# Fitting a helical minibinder to a zinc uptake regulator

A protein surface that mixes exposed tyrosines and aliphatic side chains with charges of both signs poses a chemical problem: a binder must cover the nonpolar parts without stranding the polar groups beside them. Such a site was the subject here, on a Fur family zinc uptake transcriptional regulator from Alphaproteobacteria.

Target sequence: MMSVFAHHTHDFASDPDAALAAADAFFQKTGVRFTPLRRRVFEIILRAGKPIGAYDILERLRDHGKIAAPISVYRVLDFLIEQRFVHRLATINAYMACVTPEDPHAAQFLICQTCGSVTEISDPAIDKAIAEGAKSANFRVAYPLVEIMGVCADCARKTD

The starting binder, 63 residues long, met it with two helices: MKITEAELQEIEQFFEEIMEELYEAYKRYRKRNGKPSPEAERFADEIMRALERAFDRIEEEYQ

The two are predicted to dock like this:
């Protein structure tokens, strides 16, 4: 049985080169165009190692001599989210790479209010609870996206 | 709604200029004051996203 506090051993965000190669293969297989800009923005998000805002992405693109129009970058972000390679974390207004892009199921994010760290989990018990609640309202869930604010273990030890 | 290709190009240029000015304003603010509050960054991002999506809707109507 999967642990409630899941630890992902196949975290693509921890190996950006492997994640980029997987994305290249995915888009070649599906025939969807993975343009140099799409690839570069995804790479920036992967290598950030933490959630990154759109304005910081724009800055990093321009540091390398390429002048990407803001509208193009936002279109790329929408593309990456639609393909489920990237999540937008609305509560902290940032983007991060999907840990399990090959598995299109619900993601739950634990966001530390103290240090800003983010842990993605995929707990079936949470998915079941959402489905049961939605069923009582005759609501069909397409996919849930859950952002949970709290305090991470490291920060809790510091304030204990 | 039907718009010409020339009209679409003009609208695209206009949106690009607006979004570029917003980004430049953010950079000037950040240089002078440091990173904006999370709320200020969220609103700035929401404006940019709204502009991008408004243009995408117009572009869809071109066809």
């Amino acid at each position: 049985m999967m642990s409630v506090f899941a630890h992902h051993t196949h975290d693509f965000a921890s190996d950006p080169d492997a994640a980029l190669a997987a994305a290249d293969a995915f888009f070649q297989k599906t025939g969807v165009r993975f343009t140099p800009l799409r690839r570069r923005v995804f790479e920036i998000i992967l290598r950030a190692g933490k959630p990154i805002g759109a304005y910081d992405i724009l800055e990093r693109l321009r540091d390398h001599g390429k002048i990407a129009a803001p509208i193009s970058v936002y279109r790329v972000l929408d593309f990456l989210i639609e393909q489920r390679f990237v999540h937008r974390l609305a509560t902290i207004n940032a983007y991060m790479a999907c840990v399990t892009p090959e598995d299109p199921h619900a993601a739950q994010f634990l966001i530390c209010q103290t240090c800003g760290s983010v842990t993605e989990i995929s707990d079936p018990a949470i998915d079941k609870a959402i489905a049961e609640g939605a069923k009582s309202a005759n609501f069909r869930v397409a996919y849930p996206l859950v952002e949970i604010m709290g305090v991470c273990a490291d920060c809790a030890r510091k304030t204990d | 709604m039907k718009i010409t290709e020339a009209e679409l190009q003009e609208i695209e240029q206009f949106f690009e200029e607006i979004m570029e000015e917003l980004y430049e304003a953010y950079k000037r603010y950040r240089k002078r004051n440091g990173k904006p509050s999370p709320e200020a960054e969220r609103f700035a991002d929401e404006i940019m996203r709204a502009l991008e999506r408004a243009f995408d809707r117009i572009e869809e109507e071109y066809q």

All structures and binding changes were computed by structure prediction, and none was measured experimentally. Each mutant was built from and compared with the reference, the best design up to that point. Residues belong to the binder unless marked as the target's.

## Helix 1 and the surface around target Y55

The first replacement, Y26→F, removed the hydroxyl from a ring resting against target Y55. It was predicted to improve binding. F26 kept that contact, while R30 lost its salt bridge to target D56 and settled against target Y55. The ring alone apparently sufficed here. This mutant became the reference.

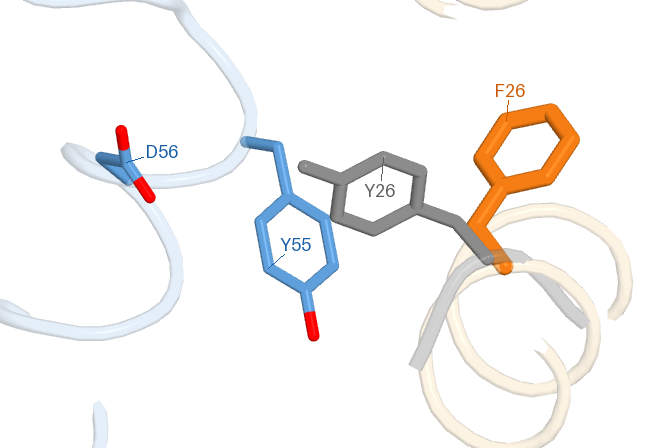
Y26→F beside target Y55 and D56, with the old side chain gray, the new one orange and target residues blue. Here and below, any dashes link polar atoms that lie close in one sampled model; the text follows the consensus of the predictions, so the two can differ.

F15→Y added a hydroxyl to a ring that only grazed target I71. Computed binding went down sharply, and the mutant could not be placed reliably on the target. So marginal a contact did not explain the loss; the hydroxyl may have disturbed the binder's own packing.

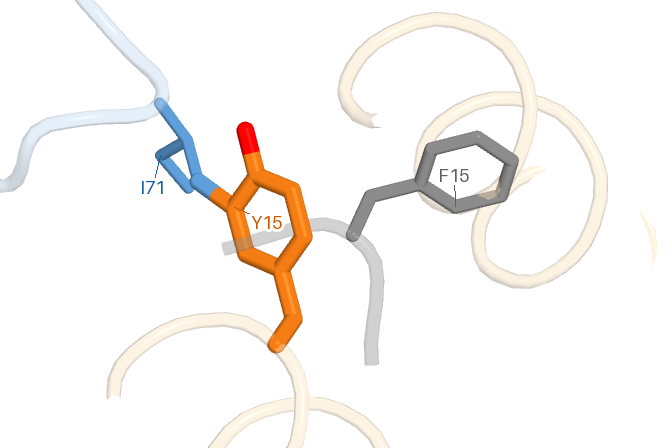
F15→Y near target I71.

Y23→H + K27→M + R42→F + R49→Y altered both helices. Y23 had lain across target Y55, L58, R62 and P70 and hydrogen-bonded to target E59, whereas K27 scarcely reached the target. R42 had touched target N93, and R49 target Y74, R88 and Y95. Predicted binding was much weaker, with no dependable arrangement of the complex. A smaller, more polar ring at 23 may have covered its patch poorly, although any of the replacements could have been responsible.

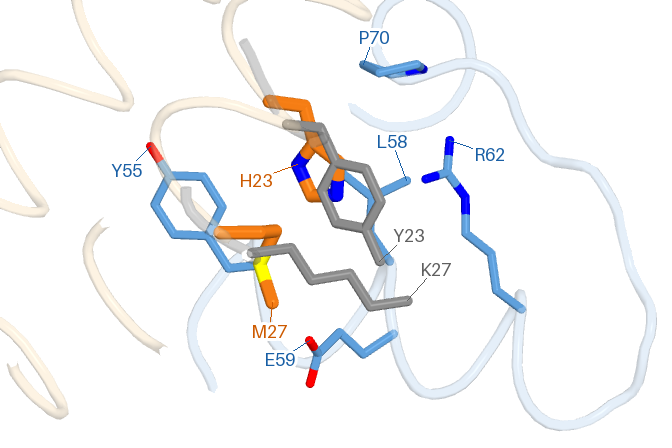
Y23→H and K27→M with target Y55, L58, E59, R62 and P70.

## The faces opposite target P70, Y74 and R88

In M48→L + R49→D + E59→I, the methionine had contacted target P70 and Y74, the arginine had lain along target Y74 and R88, and the glutamate had paired with target R75. The combination was predicted to impair binding severely. No trustworthy complex emerged, perhaps because shorter side chains and a missing charge partner weakened several parts of helix 2 together.

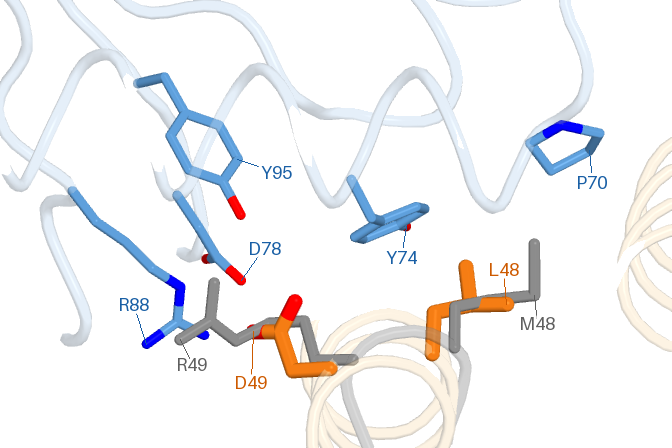
R49→D and M48→L, laid onto the reference pose, with target P70, Y74, D78, R88 and Y95.

D45→Y + E46→Q + R49→D again changed R49, along with D45, which had hydrogen-bonded to target Y74 and formed a salt bridge with target R88. E46 had no lasting contact. Computed binding fell steeply, and the binder's position became uncertain. Tyrosine may have been too bulky for the space at 45, but its effect was not isolated.

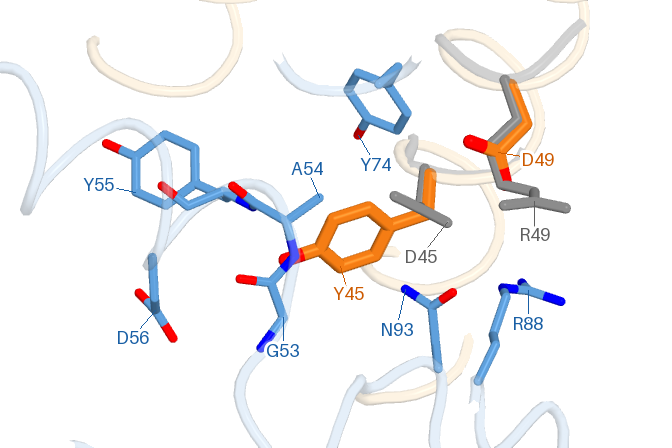
D45→Y and R49→D, laid onto the reference pose, near target Y55, Y74, R88 and N93.

Y23→F removed the hydroxyl from the helix 1 ring that had hydrogen-bonded to target E59. Predicted binding was essentially unchanged, and the reference stayed. F23 lost that bond and the contact with target P70 but still covered target Y55, L58 and R62, suggesting that the hydroxyl was dispensable.

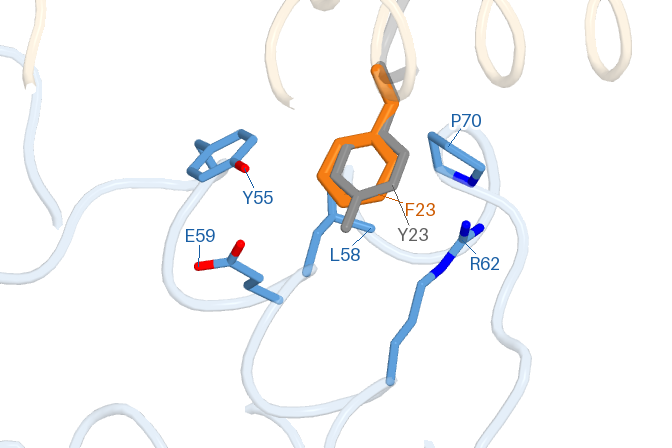
Y23→F with target Y55, L58, E59, R62 and P70.

D45→N + R49→A + D56→I removed the acids paired with target R88 and R75, together with the long side chain beside target Y74. This was predicted to weaken binding greatly, and no convincing pose was found. Losing salt bridges and surface coverage at once was a plausible cause, though no individual replacement could be blamed.

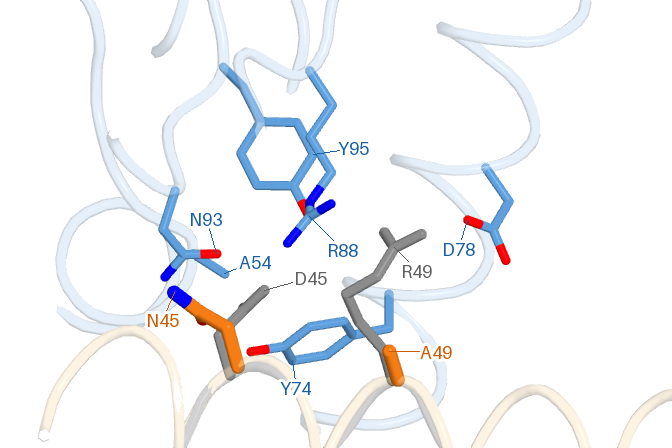
D45→N and R49→A, laid onto the reference pose, near target Y74, R88, N93 and Y95.

K27→R + R49→D + D56→N changed a lysine at the fringe of target Y55 and E59, the arginine uncomfortably near target R88, and the aspartate paired with target R75. Computed binding went down a long way. R27 and D49 did form salt bridges, with target E59 and R88 respectively, but N56 kept only a hydrogen bond to target R75, and E20 and Y23 lost hold of target R62. The new charge pairs evidently did not offset the losses.

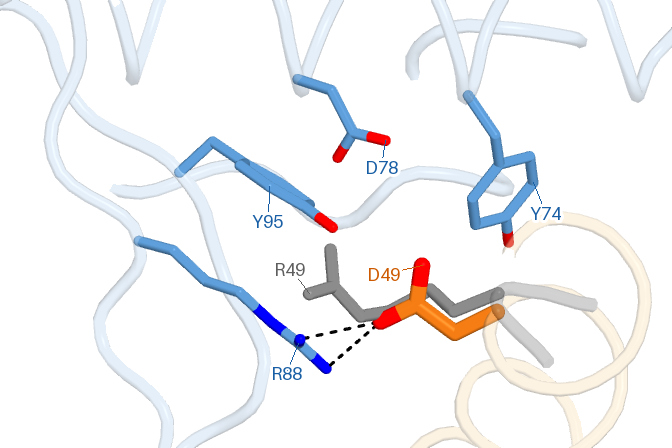
R49→D with target Y74, D78, R88 and Y95.

M19→V + E41→Q + E52→D shortened side chains touching target P70, I71 and Y74 (M19) and target I71, Y74 and R75 (E52). E41 had merely brushed target N93. Predicted binding was far weaker, and the complex was poorly defined. Positions 19 and 52 may have needed length to reach their shared patch.

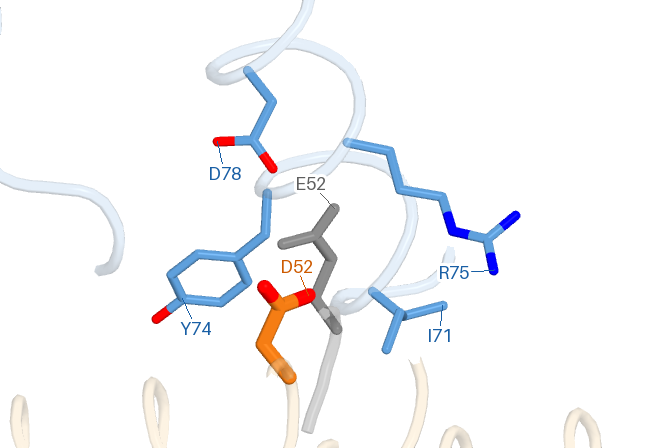
E52→D with target I71, Y74, R75 and D78.

Y23→F + R42→L + R49→F combined the earlier hydroxyl removal with nonpolar substitutes for the arginines facing target N93 and target Y74, R88 and Y95. The mutant was predicted to impair binding. L42 still touched target N93 and F49 spread onto target L77 and D78, but D45 lost its salt bridge with target R88, which paired with E46 instead. Since Y23→F alone had been neutral, this rearrangement along helix 2 was the likelier cause.

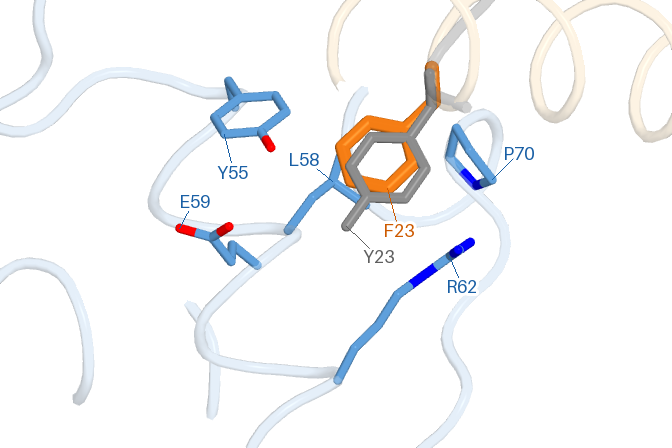
Y23→F, from the triple mutant, with target Y55, L58, E59, R62 and P70.

M19→F + R42→M + M48→V replaced both methionines against target P70 and Y74, plus the arginine beside target N93. Computed binding dropped heavily, leaving no reliable pose. A rigid ring and a short, branched side chain may have fitted this patch less well than flexible methionines.

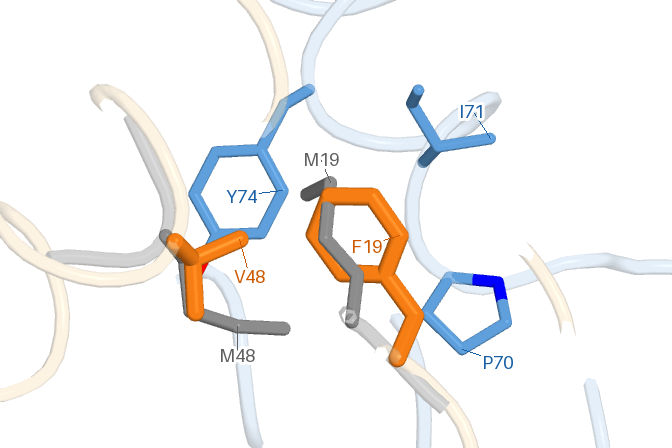
M19→F and M48→V with target P70, I71 and Y74.

A6→E + Y23→F + R42→L + R49→F repeated the earlier triple replacement, adding an acid at a position with no persistent target contact. Predicted binding was again weaker than the reference's. E6 stayed clear of the interface and target R88 again traded D45 for E46, so the added charge seemed to change little.

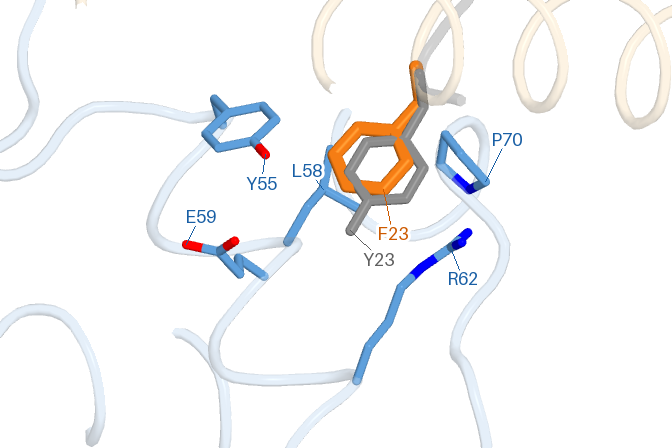
Y23→F, from the quadruple mutant, with target Y55, L58, E59, R62 and P70.

## The target loops and the edges of the site

In R30→K + D45→N + E52→Y, R30 had leaned on target Y55, D45 had engaged target Y74, R88 and N93, and E52 had lain over target I71, Y74 and R75, close to the like charge of target D78. Together they were predicted to strengthen binding. K30 formed a salt bridge with target E59, N45 hydrogen-bonded to the backbone of target A54 and Y55, and Y52 contacted target I71 and Y74 while hydrogen-bonding to target D78. Backbone anchoring and relief of repulsion probably helped, though credit could not be divided, and N45 had earlier appeared in a much poorer combination. All three replacements entered the reference.

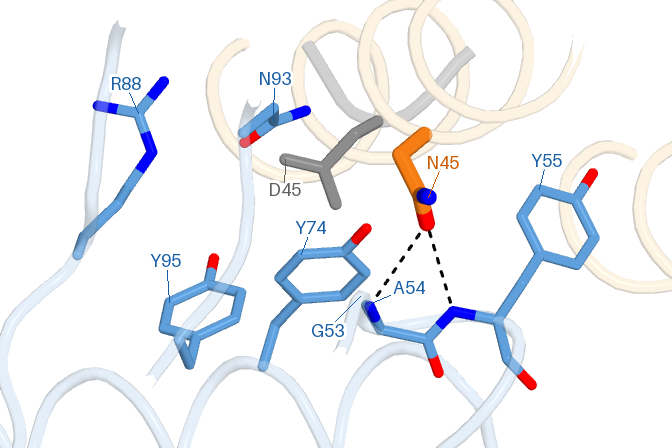
D45→N among target G53, A54, Y55, Y74, R88, N93 and Y95.

R42→A truncated a side chain that now rested on target I92. Computed binding hardly moved, and the replacement was not kept. Alanine still touched target I92, implying that the arginine's length and charge contributed little.

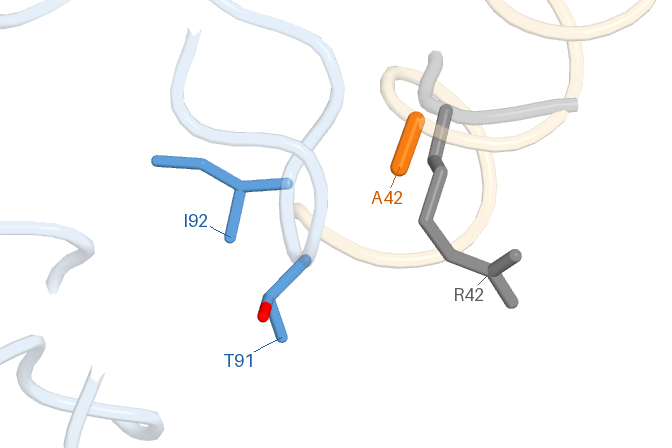
R42→A beside target T91 and I92.

E20→Y + Y23→L + E24→W + N45→L replaced the acid paired with target R62, the ring over target Y55 and L58, an acid just within reach of target R62, and the asparagine bonded to the target backbone. Predicted binding was much weaker. Y20 reached target A68 and P70 and W24 met target R62, but the salt bridge disappeared, L23 covered less surface, and L45 could not hydrogen-bond to target A54 and Y55. Added nonpolar bulk apparently could not substitute for those interactions.

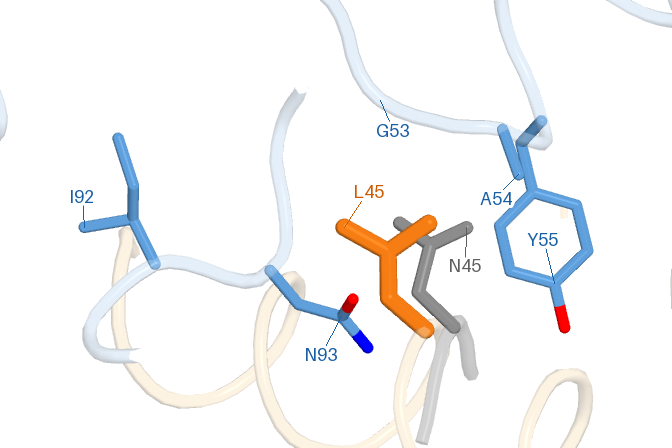
N45→L with target G53, A54, Y55, I92 and N93.

R49→F, now made alone, removed the positive charge lying against target Y74 and R88. It was predicted to leave binding about the same, so R49 stayed. F49 preserved both contacts and the backbone hydrogen bond to target Y74. With N45 present, either large side chain seemed adequate, and removing the like-charge pairing brought no evident benefit.

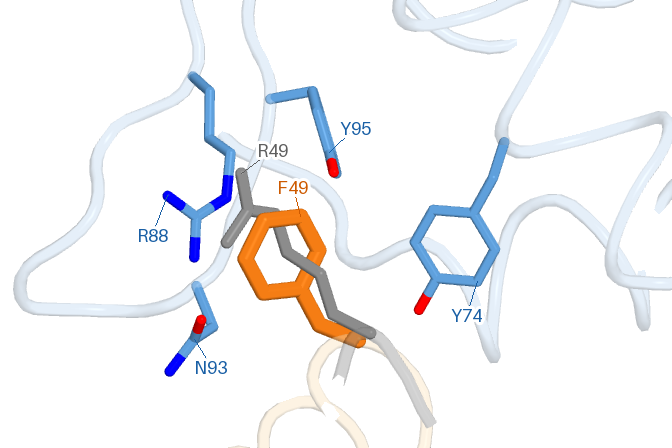
R49→F with target Y74, R88, N93 and Y95.

E12→Q + E41→R + A44→P + N45→T changed an acid paired with target R75, another close to target D56, the alanine against target Y55, and the backbone-binding asparagine. Computed binding went down markedly. R41 gained a salt bridge with target D56, but Q12 lost its charge pair, P44 left target Y55, and T45 touched only target N93. Proline may also have distorted helix 2.

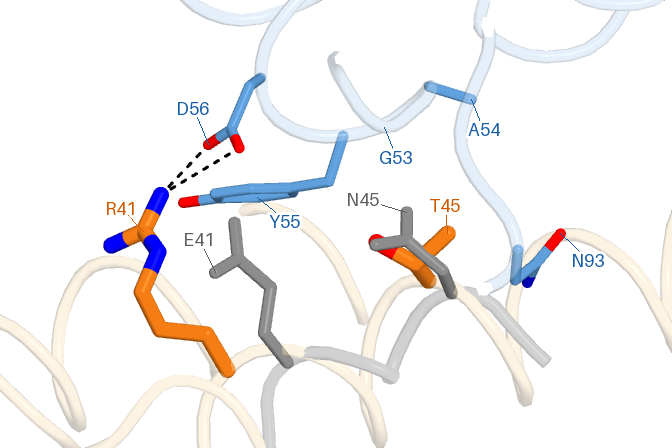
N45→T and E41→R with target G53, A54, Y55, D56 and N93.

E16→N + Y23→F + R42→L + A44→V involved residues touching target I71 (E16), target Y55, L58, E59 and R62 (Y23), target I92 (R42) and target Y55 (A44). The mutant was predicted to improve binding and became the reference. N16 kept a hydrogen bond to the target I71 backbone and added contact with target P70, while L42 reached target N93 as well as I92. F23 and V44 retained their predecessors' partners. A snugger fit was a reasonable inference, but no replacement was isolated in this background.

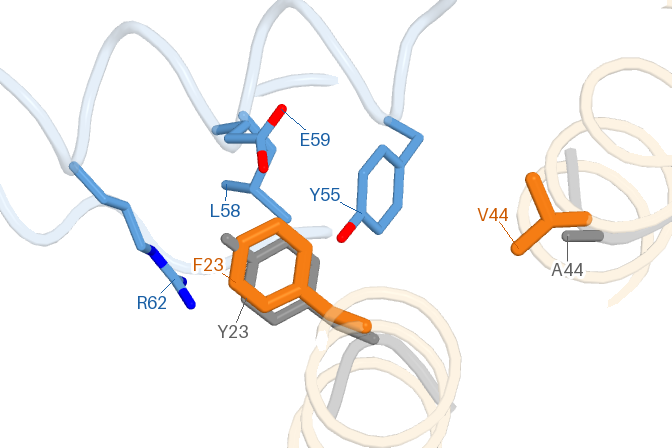
Y23→F and A44→V with target Y55, L58, E59 and R62.

## The interface as a whole

That mutant was the best overall, with a confidently modelled interface and far stronger predicted binding than the starting design. It carried E16→N + Y23→F + Y26→F + R30→K + R42→L + A44→V + D45→N + E52→Y.

Final sequence: MKITEAELQEIEQFFNEIMEELFEAFKRYKKRNGKPSPEAELFVNEIMRALYRAFDRIEEEYQ

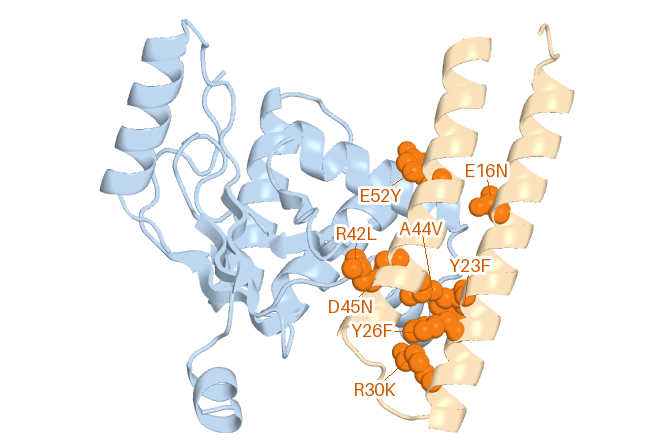
The final complex, with the target pale blue, the binder pale orange and side chains differing from the start as orange spheres.

The predictions favored covering two patches. Around target Y55, they favored phenylalanine at 26, phenylalanine or tyrosine at 23, and a small nonpolar residue at 44. Over target P70, I71 and Y74, the best design used methionines at 19 and 48, asparagine at 16, and a tyrosine at 52 that also bonded to target D78. Between the patches, asparagine at 45 gripped the target backbone. At the rim, E20 met target R62, K30 met target E59, and E12 and E59 met target R75. Position 42 tolerated a small side chain, while 49 accepted arginine or, alongside N45, phenylalanine.

The predictions disfavored tyrosine at 15 directly. Other cautions rested on combined replacements: avoid shortening 49, changing the methionines, giving up the large ring at 23, putting proline at 44, placing tyrosine, leucine or threonine at 45, or removing the acids that face target R62 and R75.